# Side-chain swaps in a minibinder against a Flavobacteriales TonB family protein

The target was a TonB family protein from Flavobacteriales, possibly a single domain of it.

Target sequence: MKQGKHQSIRQPEYAGGPKALDAFVKENVRYPESRIPDQIKGVVRVKADINKKGNVVRAKVIAGLGKEFDDEALRVVKLLKFLVPENRDIKITFHKQFNITFNPPKPQPKPKAKQVNIQISYHYTPKSGD

Starting minibinder: DDNDARIRRARQEFLRLAYNFVRRVQRRDPDAEATLEQSFPPGSTRPLDEPILVEIRAAGNRYYFLIFDGRTGAMSFREERLPQ

A model of the two together, with the target as the first chain:
């Protein structure tokens, strides 16, 4: 007889735990290409409604960074799938909040190859008049 | 960590108490809607620190709130009747 007839609320779980959830988000989040010049680093907070099948059925932005970031955060959160254990003798729904972090990629440095192209034309510079 | 173990036990006790309370309310009010909300605080990497809010919306705009503080292990309860 373990803990007797104790029942407790069983919560949604992500397979592999919080670290696996973080990895999935990092793998799937895309920095909005049109916003790369802005080099904004920030967090969008999303609230998700999770049904008893473990699907995200509704999501909304609680604190955002602007439309492009907010839309991407919502897309990624809607890809999540949870495991929801049975909760006997009660009816309960689950709301989870997520922080979706955006880190800008490095700006592309200007290539020095344009200077090298000028050097390539130097193959023809020696004058043979002498 | 002894403090983390204490908080885990308190968390389990909270979930047990919340289950029993939700069941009791729903037995008397089958249409009462219960939700459990969890947030991931900004900058936190510790799931143990996450607060738990259990909310029950019952007939007559009565609301019950059960709150677990993941940082301290403290529990609180509030009952309110809200206007339409």
């Amino acid at each position: 007889m373990k803990q007797g007839k104790h029942q407790s609320i069983r919560q949604p779980e992500y397979a592999g735990g919080p670290k696996a959830l973080d990895a999935f988000v990092k793998e799937n989040v895309r920095y909005p290409e049109s916003r790369i010049p802005d080099q904004i680093k920030g967090v969008v907070r999303v609230k998700a409604d999770i049904n008893k099948k473990g699907n995200v059925v509704r999501a909304k932005v609680i604190a955002g960074l602007g439309k492009e970031f907010d839309d991407e955060a919502l897309r990624v959160v809607k890809l999540l799938k949870f495991l929801v254990p049975e909760n006997r003798d009660i009816k309960i729904t689950f709301h989870k909040q997520f922080n979706i972090t955006f880190n800008p990629p490095k700006p592309q440095p200007k290539p020095k190859a344009k200077q090298v192209n000028i050097q390539i034309s130097y193959h023809y510079t020696p004058k043979s008049g002498d | 960590d002894d403090n983390d173990a204490r908080i885990r036990r308190a968390r389990q006790e909270f979930l047990r108490l919340a289950y029993n309370f939700v069941r009791r309310v729903q037995r008397r009010d089958p249409d009462a809607e219960a939700t459990l909300e969890q947030s991931f605080p900004p900058g936190s990497t510790r799931p143990l620190d996450e607060p738990i809010l259990v909310e029950i919306r019952a007939a007559g705009n009565r609301y019950y709130f059960l709150i677990f503080d993941g940082r301290t292990g403290a529990m609180s309860f509030r009952e309110e009747r809200l206007p339409q």

The structures and outcomes described here all came from a structural model, so they are plausible predictions that no measurement has checked.

## Aspartate in place of Pro42

Aspartate in place of the binder's Pro42 made no real difference to the prediction. This loop proline had only grazed the target's Arg45 and Asn99, and aspartate merely brushed Asn99, so little was at stake. Pro42 stayed.

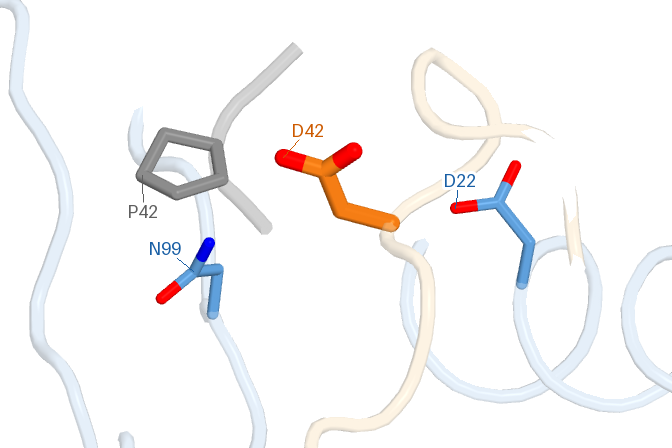
Aspartate in place of Pro42 near the target's Asp22 and Asn99, with the old binder overlaid on the new pose, the old side chain gray, the new one orange and target residues blue. These views use one predicted model apiece and draw its polar contacts as dashes; some don't hold up in repeat predictions, and the text doesn't count them.

## Arginine in place of Gln26

Arginine in place of Gln26, in the binder's first helix, was disfavored by the calculation. Glutamine had lain against the target's Lys91 and hydrogen-bonded to its backbone. Arginine touched Ile90 and Lys91 but lost that bond, which probably mattered, even though the binder's Ala34 gained a backbone bond to Lys91.

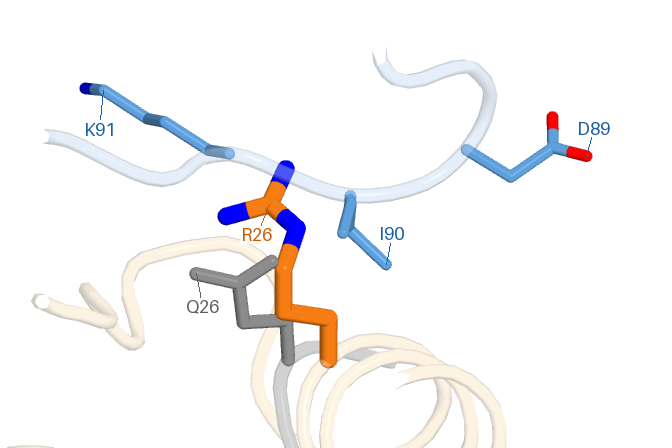
Arginine in place of Gln26, beside the target's Asp89, Ile90 and Lys91.

## Threonine in place of Gly43

With threonine in place of Gly43, the prediction hardly moved. The binder's loop glycine had no lasting contact with the target, and threonine only skimmed the target's Asn99.

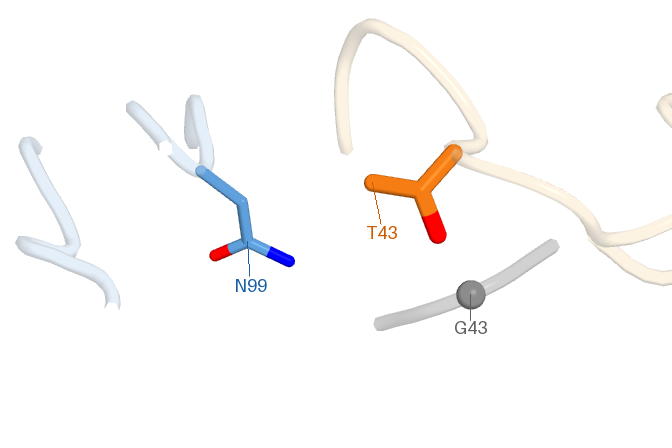
Threonine in place of Gly43 near the target's Asn99, with the old binder overlaid on the new pose.

## Tyrosine in place of Gly43

Tyrosine in place of Gly43 was also computed to be neutral. The ring reached the target's Asn99, and the binder's Phe40 picked up the target's Lys96, but the extra contact brought no evident benefit. Glycine was retained.

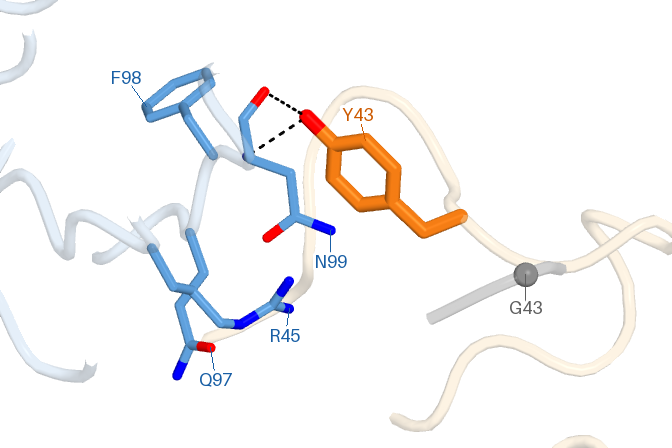
Tyrosine in place of Gly43 near the target's Arg45, Gln97, Phe98 and Asn99, with the old binder overlaid on the new pose.

## Arginine in place of Tyr19

Arginine in place of Tyr19, in the first helix, came out behind in the prediction. Tyrosine had rested against the target's Gln7, Ser8, Arg88 and Ile90, hydrogen-bonding to the Arg88 backbone. Arginine bonded instead to Gln7, Asn87 and the Ser8 backbone, while the binder's Gln38 lost its backbone bond to the target's Gln97. The new polar contacts apparently could not make up for a rigid ring bridging two target loops.

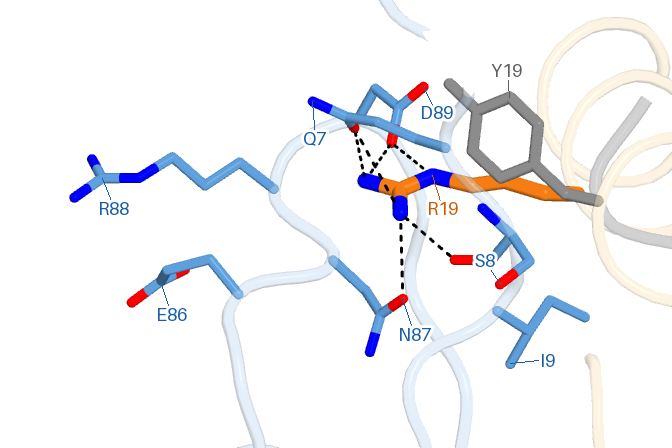
Arginine in place of Tyr19, among the target's Gln7, Ser8, Ile9, Asn87 and Arg88.

## Valine in place of Pro47

The calculation was indifferent to valine in place of Pro47. The binder's loop proline had leaned on the target's helical Pro18, whereas valine made no persistent contact, suggesting that this touch was dispensable.

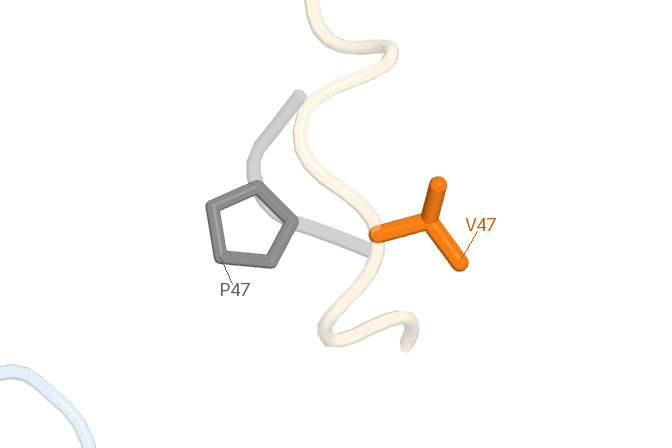
Valine in place of Pro47, with the old binder overlaid on the new pose and no target residue close enough to show.

## Lysine in place of Leu36

Lysine in place of Leu36 was computed to be strongly unfavorable. Leucine, on the binder's first strand, had nestled among the target's Ile9, Gln11, Ile92 and Phe94, while its backbone paired with Thr93 and His95. With lysine, the model could not place the binder reliably. Burying a charge in this largely hydrophobic site was the likely problem.

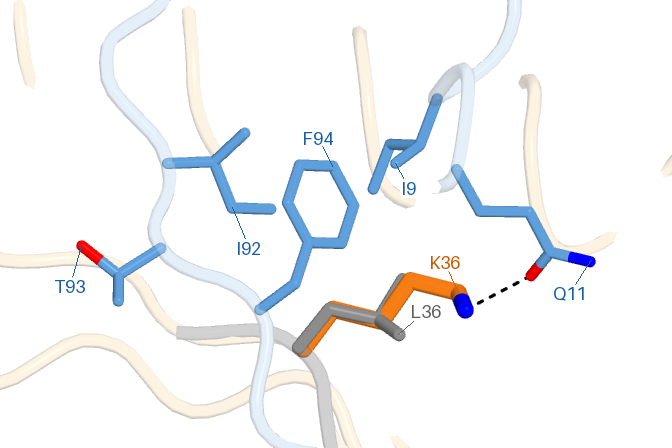
Lysine in place of Leu36, with the target's Ile9, Gln11, Ile92, Thr93 and Phe94.

## Methionine in place of Val22

Methionine in place of Val22, in the first helix, was disfavored by the calculation. Both side chains met the target's Ile90, but the surroundings shifted. The binder's Arg23 and Asp31 gained salt bridges to the target's Asp89 and Lys91, respectively, while Tyr19 lost its bond to the Arg88 backbone and Gln26 moved its side-chain packing from Lys91 to Ile90. The longer side chain may have disturbed the fit against this loop.

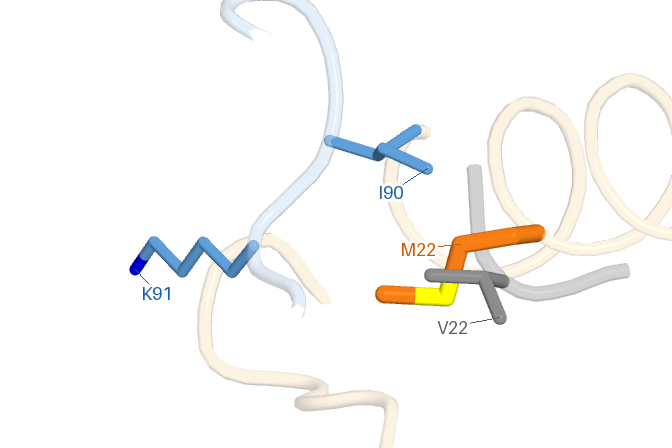
Methionine in place of Val22, next to the target's Ile90 and Lys91.

## Glutamine in place of Leu15

Glutamine in place of Leu15, in the same helix, came out behind in the prediction. Both residues made a backbone hydrogen bond to the target's Ile9, so the contacts did not explain the setback.

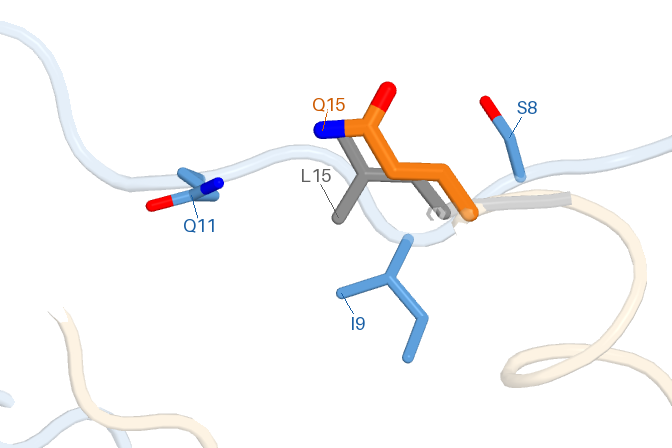
Glutamine in place of Leu15, near the target's Ser8, Ile9 and Gln11.

## Lysine in place of Ser39

Lysine in place of Ser39 left the prediction about level. At this end of the binder's first strand, either side chain lay against the target's Gln97, and the added charge found no partner.

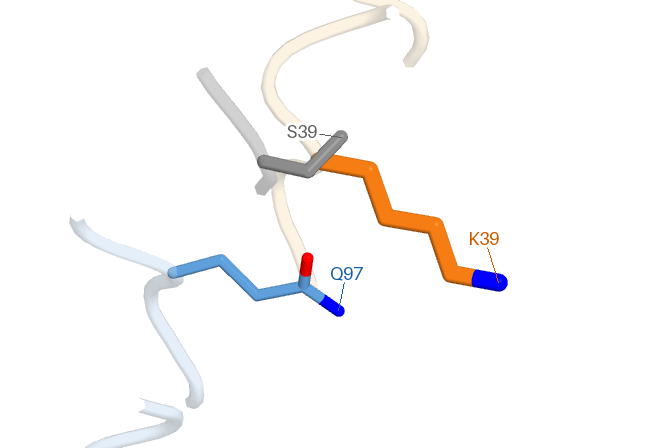
Lysine in place of Ser39, beside the target's Gln97.

## Tryptophan in place of Phe40

Tryptophan in place of Phe40 was neither favored nor disfavored. This loop residue, just past the binder's first strand, hydrogen-bonded to the target's Asn99 through its backbone in both cases, and the larger ring added no steady contact.

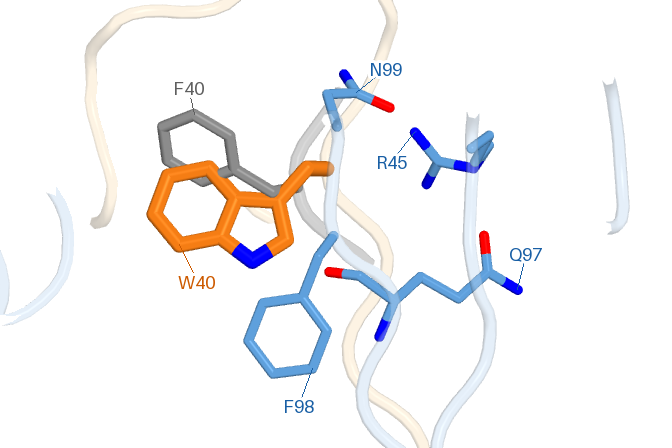
Tryptophan in place of Phe40, near the target's Arg45, Gln97, Phe98 and Asn99.

## Tyrosine in place of Leu36

Tyrosine in place of Leu36 was computed to be unfavorable, though less so than lysine. It kept leucine's contacts and added a hydrogen bond to the target's Gln11, but the binder's Gln38 lost its backbone bond to the target's Gln97. The bulkier ring perhaps pried the end of the strand pairing open.

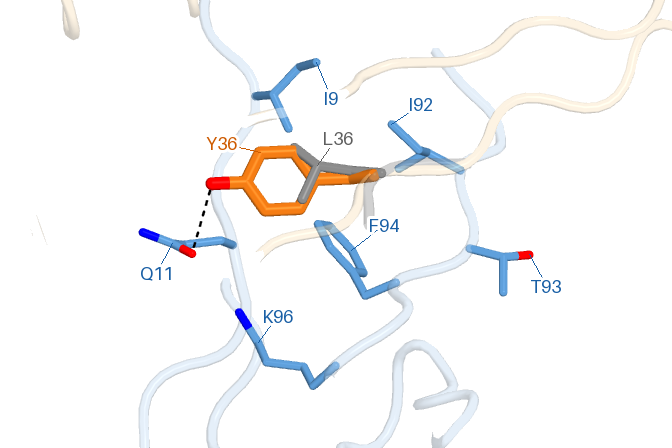
Tyrosine in place of Leu36, among the target's Ile9, Gln11, Ile92, Phe94 and Lys96.

## Threonine in place of Leu15

For threonine in place of Leu15, the calculation showed no appreciable change. The backbone bond to the target's Ile9 persisted. Since threonine is polar too, polarity alone seemed an unlikely cause of the glutamine result.

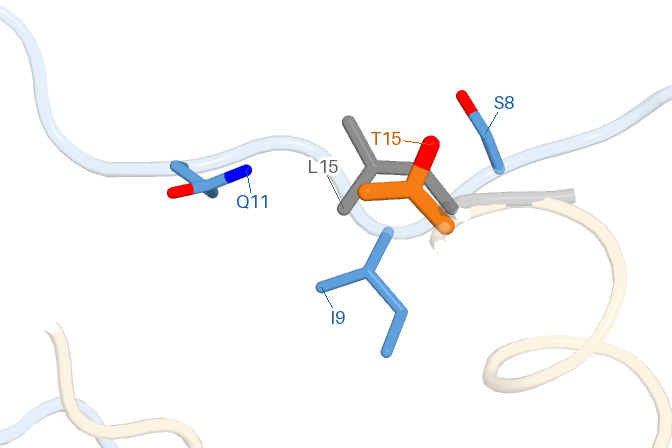
Threonine in place of Leu15, near the target's Ser8, Ile9 and Gln11.

## Valine in place of Arg16

Valine in place of Arg16 came out even in the prediction. This helical position traded contact with the target's His6 for contact with Ser8, and apparently needed neither length nor charge. The starting sequence was still the best design so far.

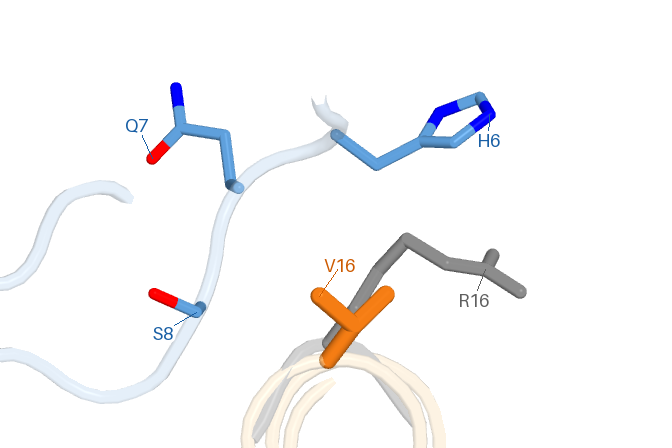
Valine in place of Arg16, near the target's His6, Gln7 and Ser8.

## Proline in place of Phe40

Proline in place of Phe40 was favored by the calculation. The backbone hydrogen bond to the target's Asn99 disappeared, but proline settled against Gln97, Phe98 and Asn99, and the binder's Leu15 gained contact with the target's Gln11. Its compact ring may have fitted where the aromatics had not, while stiffening the exit from the strand. This variant became the best design so far, and later swaps were made on it.

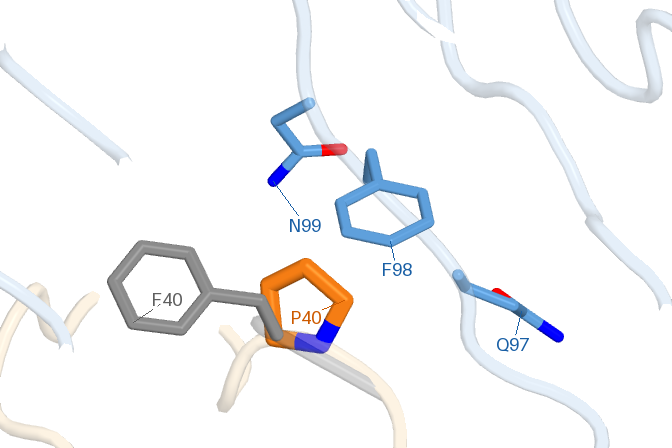
Proline in place of Phe40, against the target's Gln97, Phe98 and Asn99.

## Arginine in place of Glu37

Arginine in place of Glu37, on the first strand, came out behind the Pro40 design in the prediction. Glutamate had formed a salt bridge with the target's Lys47, hydrogen-bonded to Gln97 and touched His95. Arginine kept only the His95 contact, and its positive charge was presumably unwelcome near Lys47.

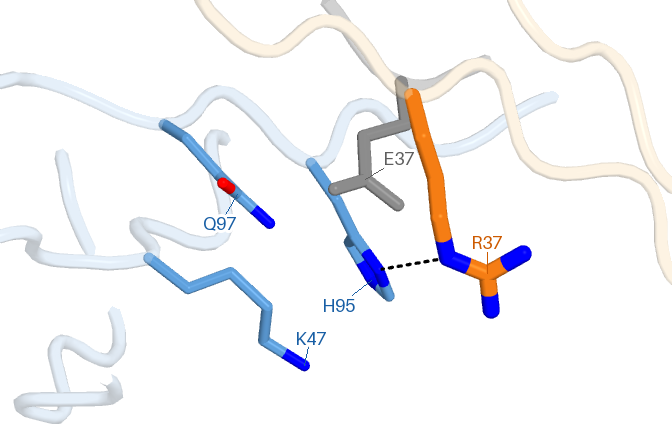
Arginine in place of Glu37, near the target's Lys47, His95 and Gln97.

## Proline in place of Ala18

Proline in place of Ala18 was heavily disfavored by the calculation. Either residue only grazed the target's Ile9, but proline lacks the amide hydrogen a helix needs and probably distorted the binder's first helix. The binder's Arg16 and Tyr19 made new contacts with the target's His6 and Ile9, respectively, while Pro40 came away from Gln97 and Asn99.

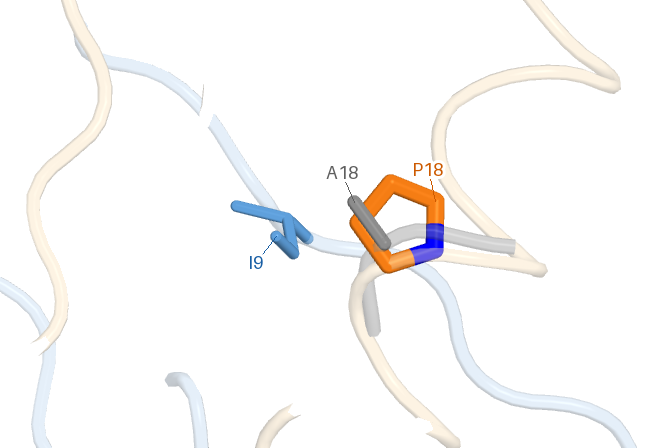
Proline in place of Ala18, near the target's Ile9.

## Phenylalanine in place of Pro47

Phenylalanine in place of Pro47 had little effect on the prediction. It met the target's Pro18 as proline had. Together with the valine variant, this suggested a permissive position, and Pro47 stayed.

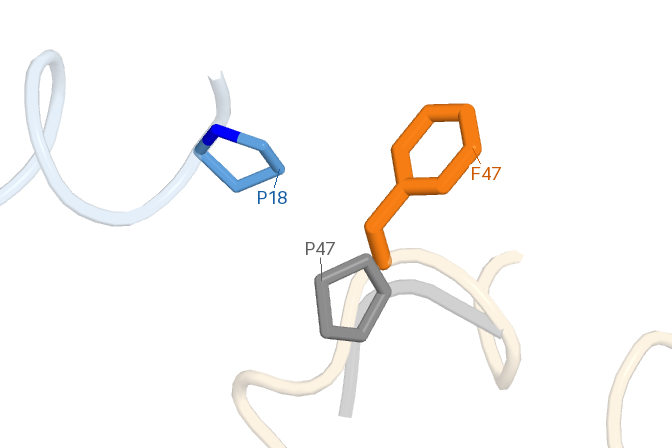
Phenylalanine in place of Pro47, beside the target's Pro18.

## Asparagine in place of Pro51

Asparagine in place of Pro51, on the binder's second strand, came out ahead of the Pro40 design in the prediction and was kept. Neither residue made steady contact with the target, although the binder's Gln38 now lay against the target's Gln11. The benefit was presumably indirect, perhaps because removing proline relaxed the strand's backbone.

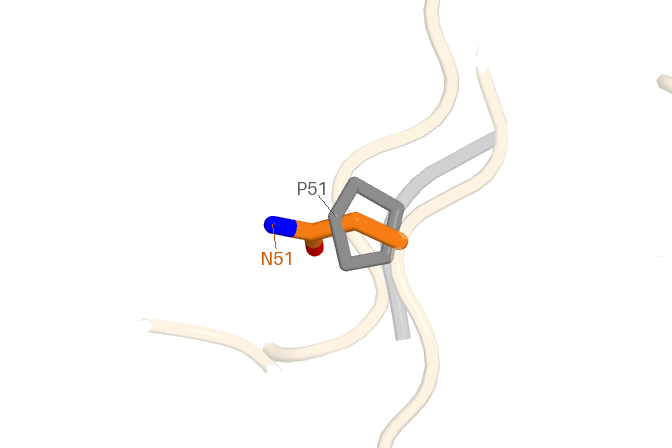
Asparagine in place of Pro51, with no target residue close enough to show.

## What this target wants from a binder

The best design overall carried Pro40 and Asn51. It came out far ahead of the starting design in the prediction, with a confidently modelled interface.

Final sequence: DDNDARIRRARQEFLRLAYNFVRRVQRRDPDAEATLEQSPPPGSTRPLDENILVEIRAAGNRYYFLIFDGRTGAMSFREERLPQ

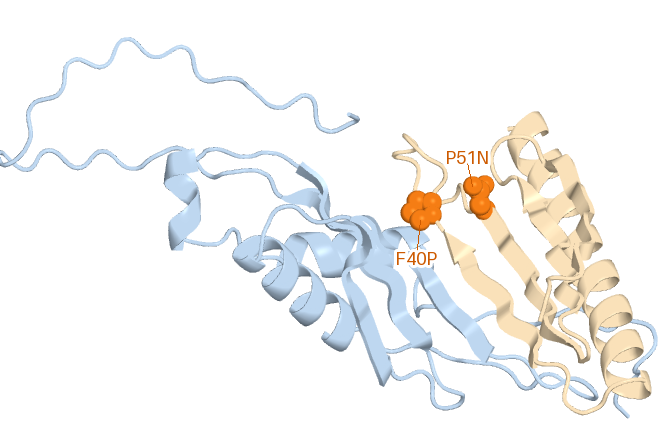
The whole final complex, with the target pale blue, the binder pale orange and the changed side chains, Pro40 and Asn51, as orange spheres.

The predictions favored a binder strand, Ala34 to Gln38, paired backbone to backbone with the target's Thr93 to Gln97. Along it, they preferred a medium-sized hydrophobic side chain at position 36, leucine among those tried, and an acid at 37 facing the target's Lys47. Just beyond, proline at 40 outdid the aromatic residues, and asparagine at 51 seemed to help from outside the interface.

On the binder's helix, the calculation favored an aromatic Tyr19 spanning the target's loops, a compact Val22 against Ile90, and Gln26 bonded to the Lys91 backbone. Position 15 bonded through its backbone and accepted leucine or threonine, but glutamine fared worse. Positions 16, 39, 42, 43 and 47 tolerated the swaps tried without gaining from them.

Above all, the predictions argued against a buried charge at 36 and a helix-breaking proline at 18. They also disfavored extra bulk at 22 or 36 and arginine at 19, 26 or 37. New contacts were generally not enough when established hydrogen bonds to the target's backbone were lost.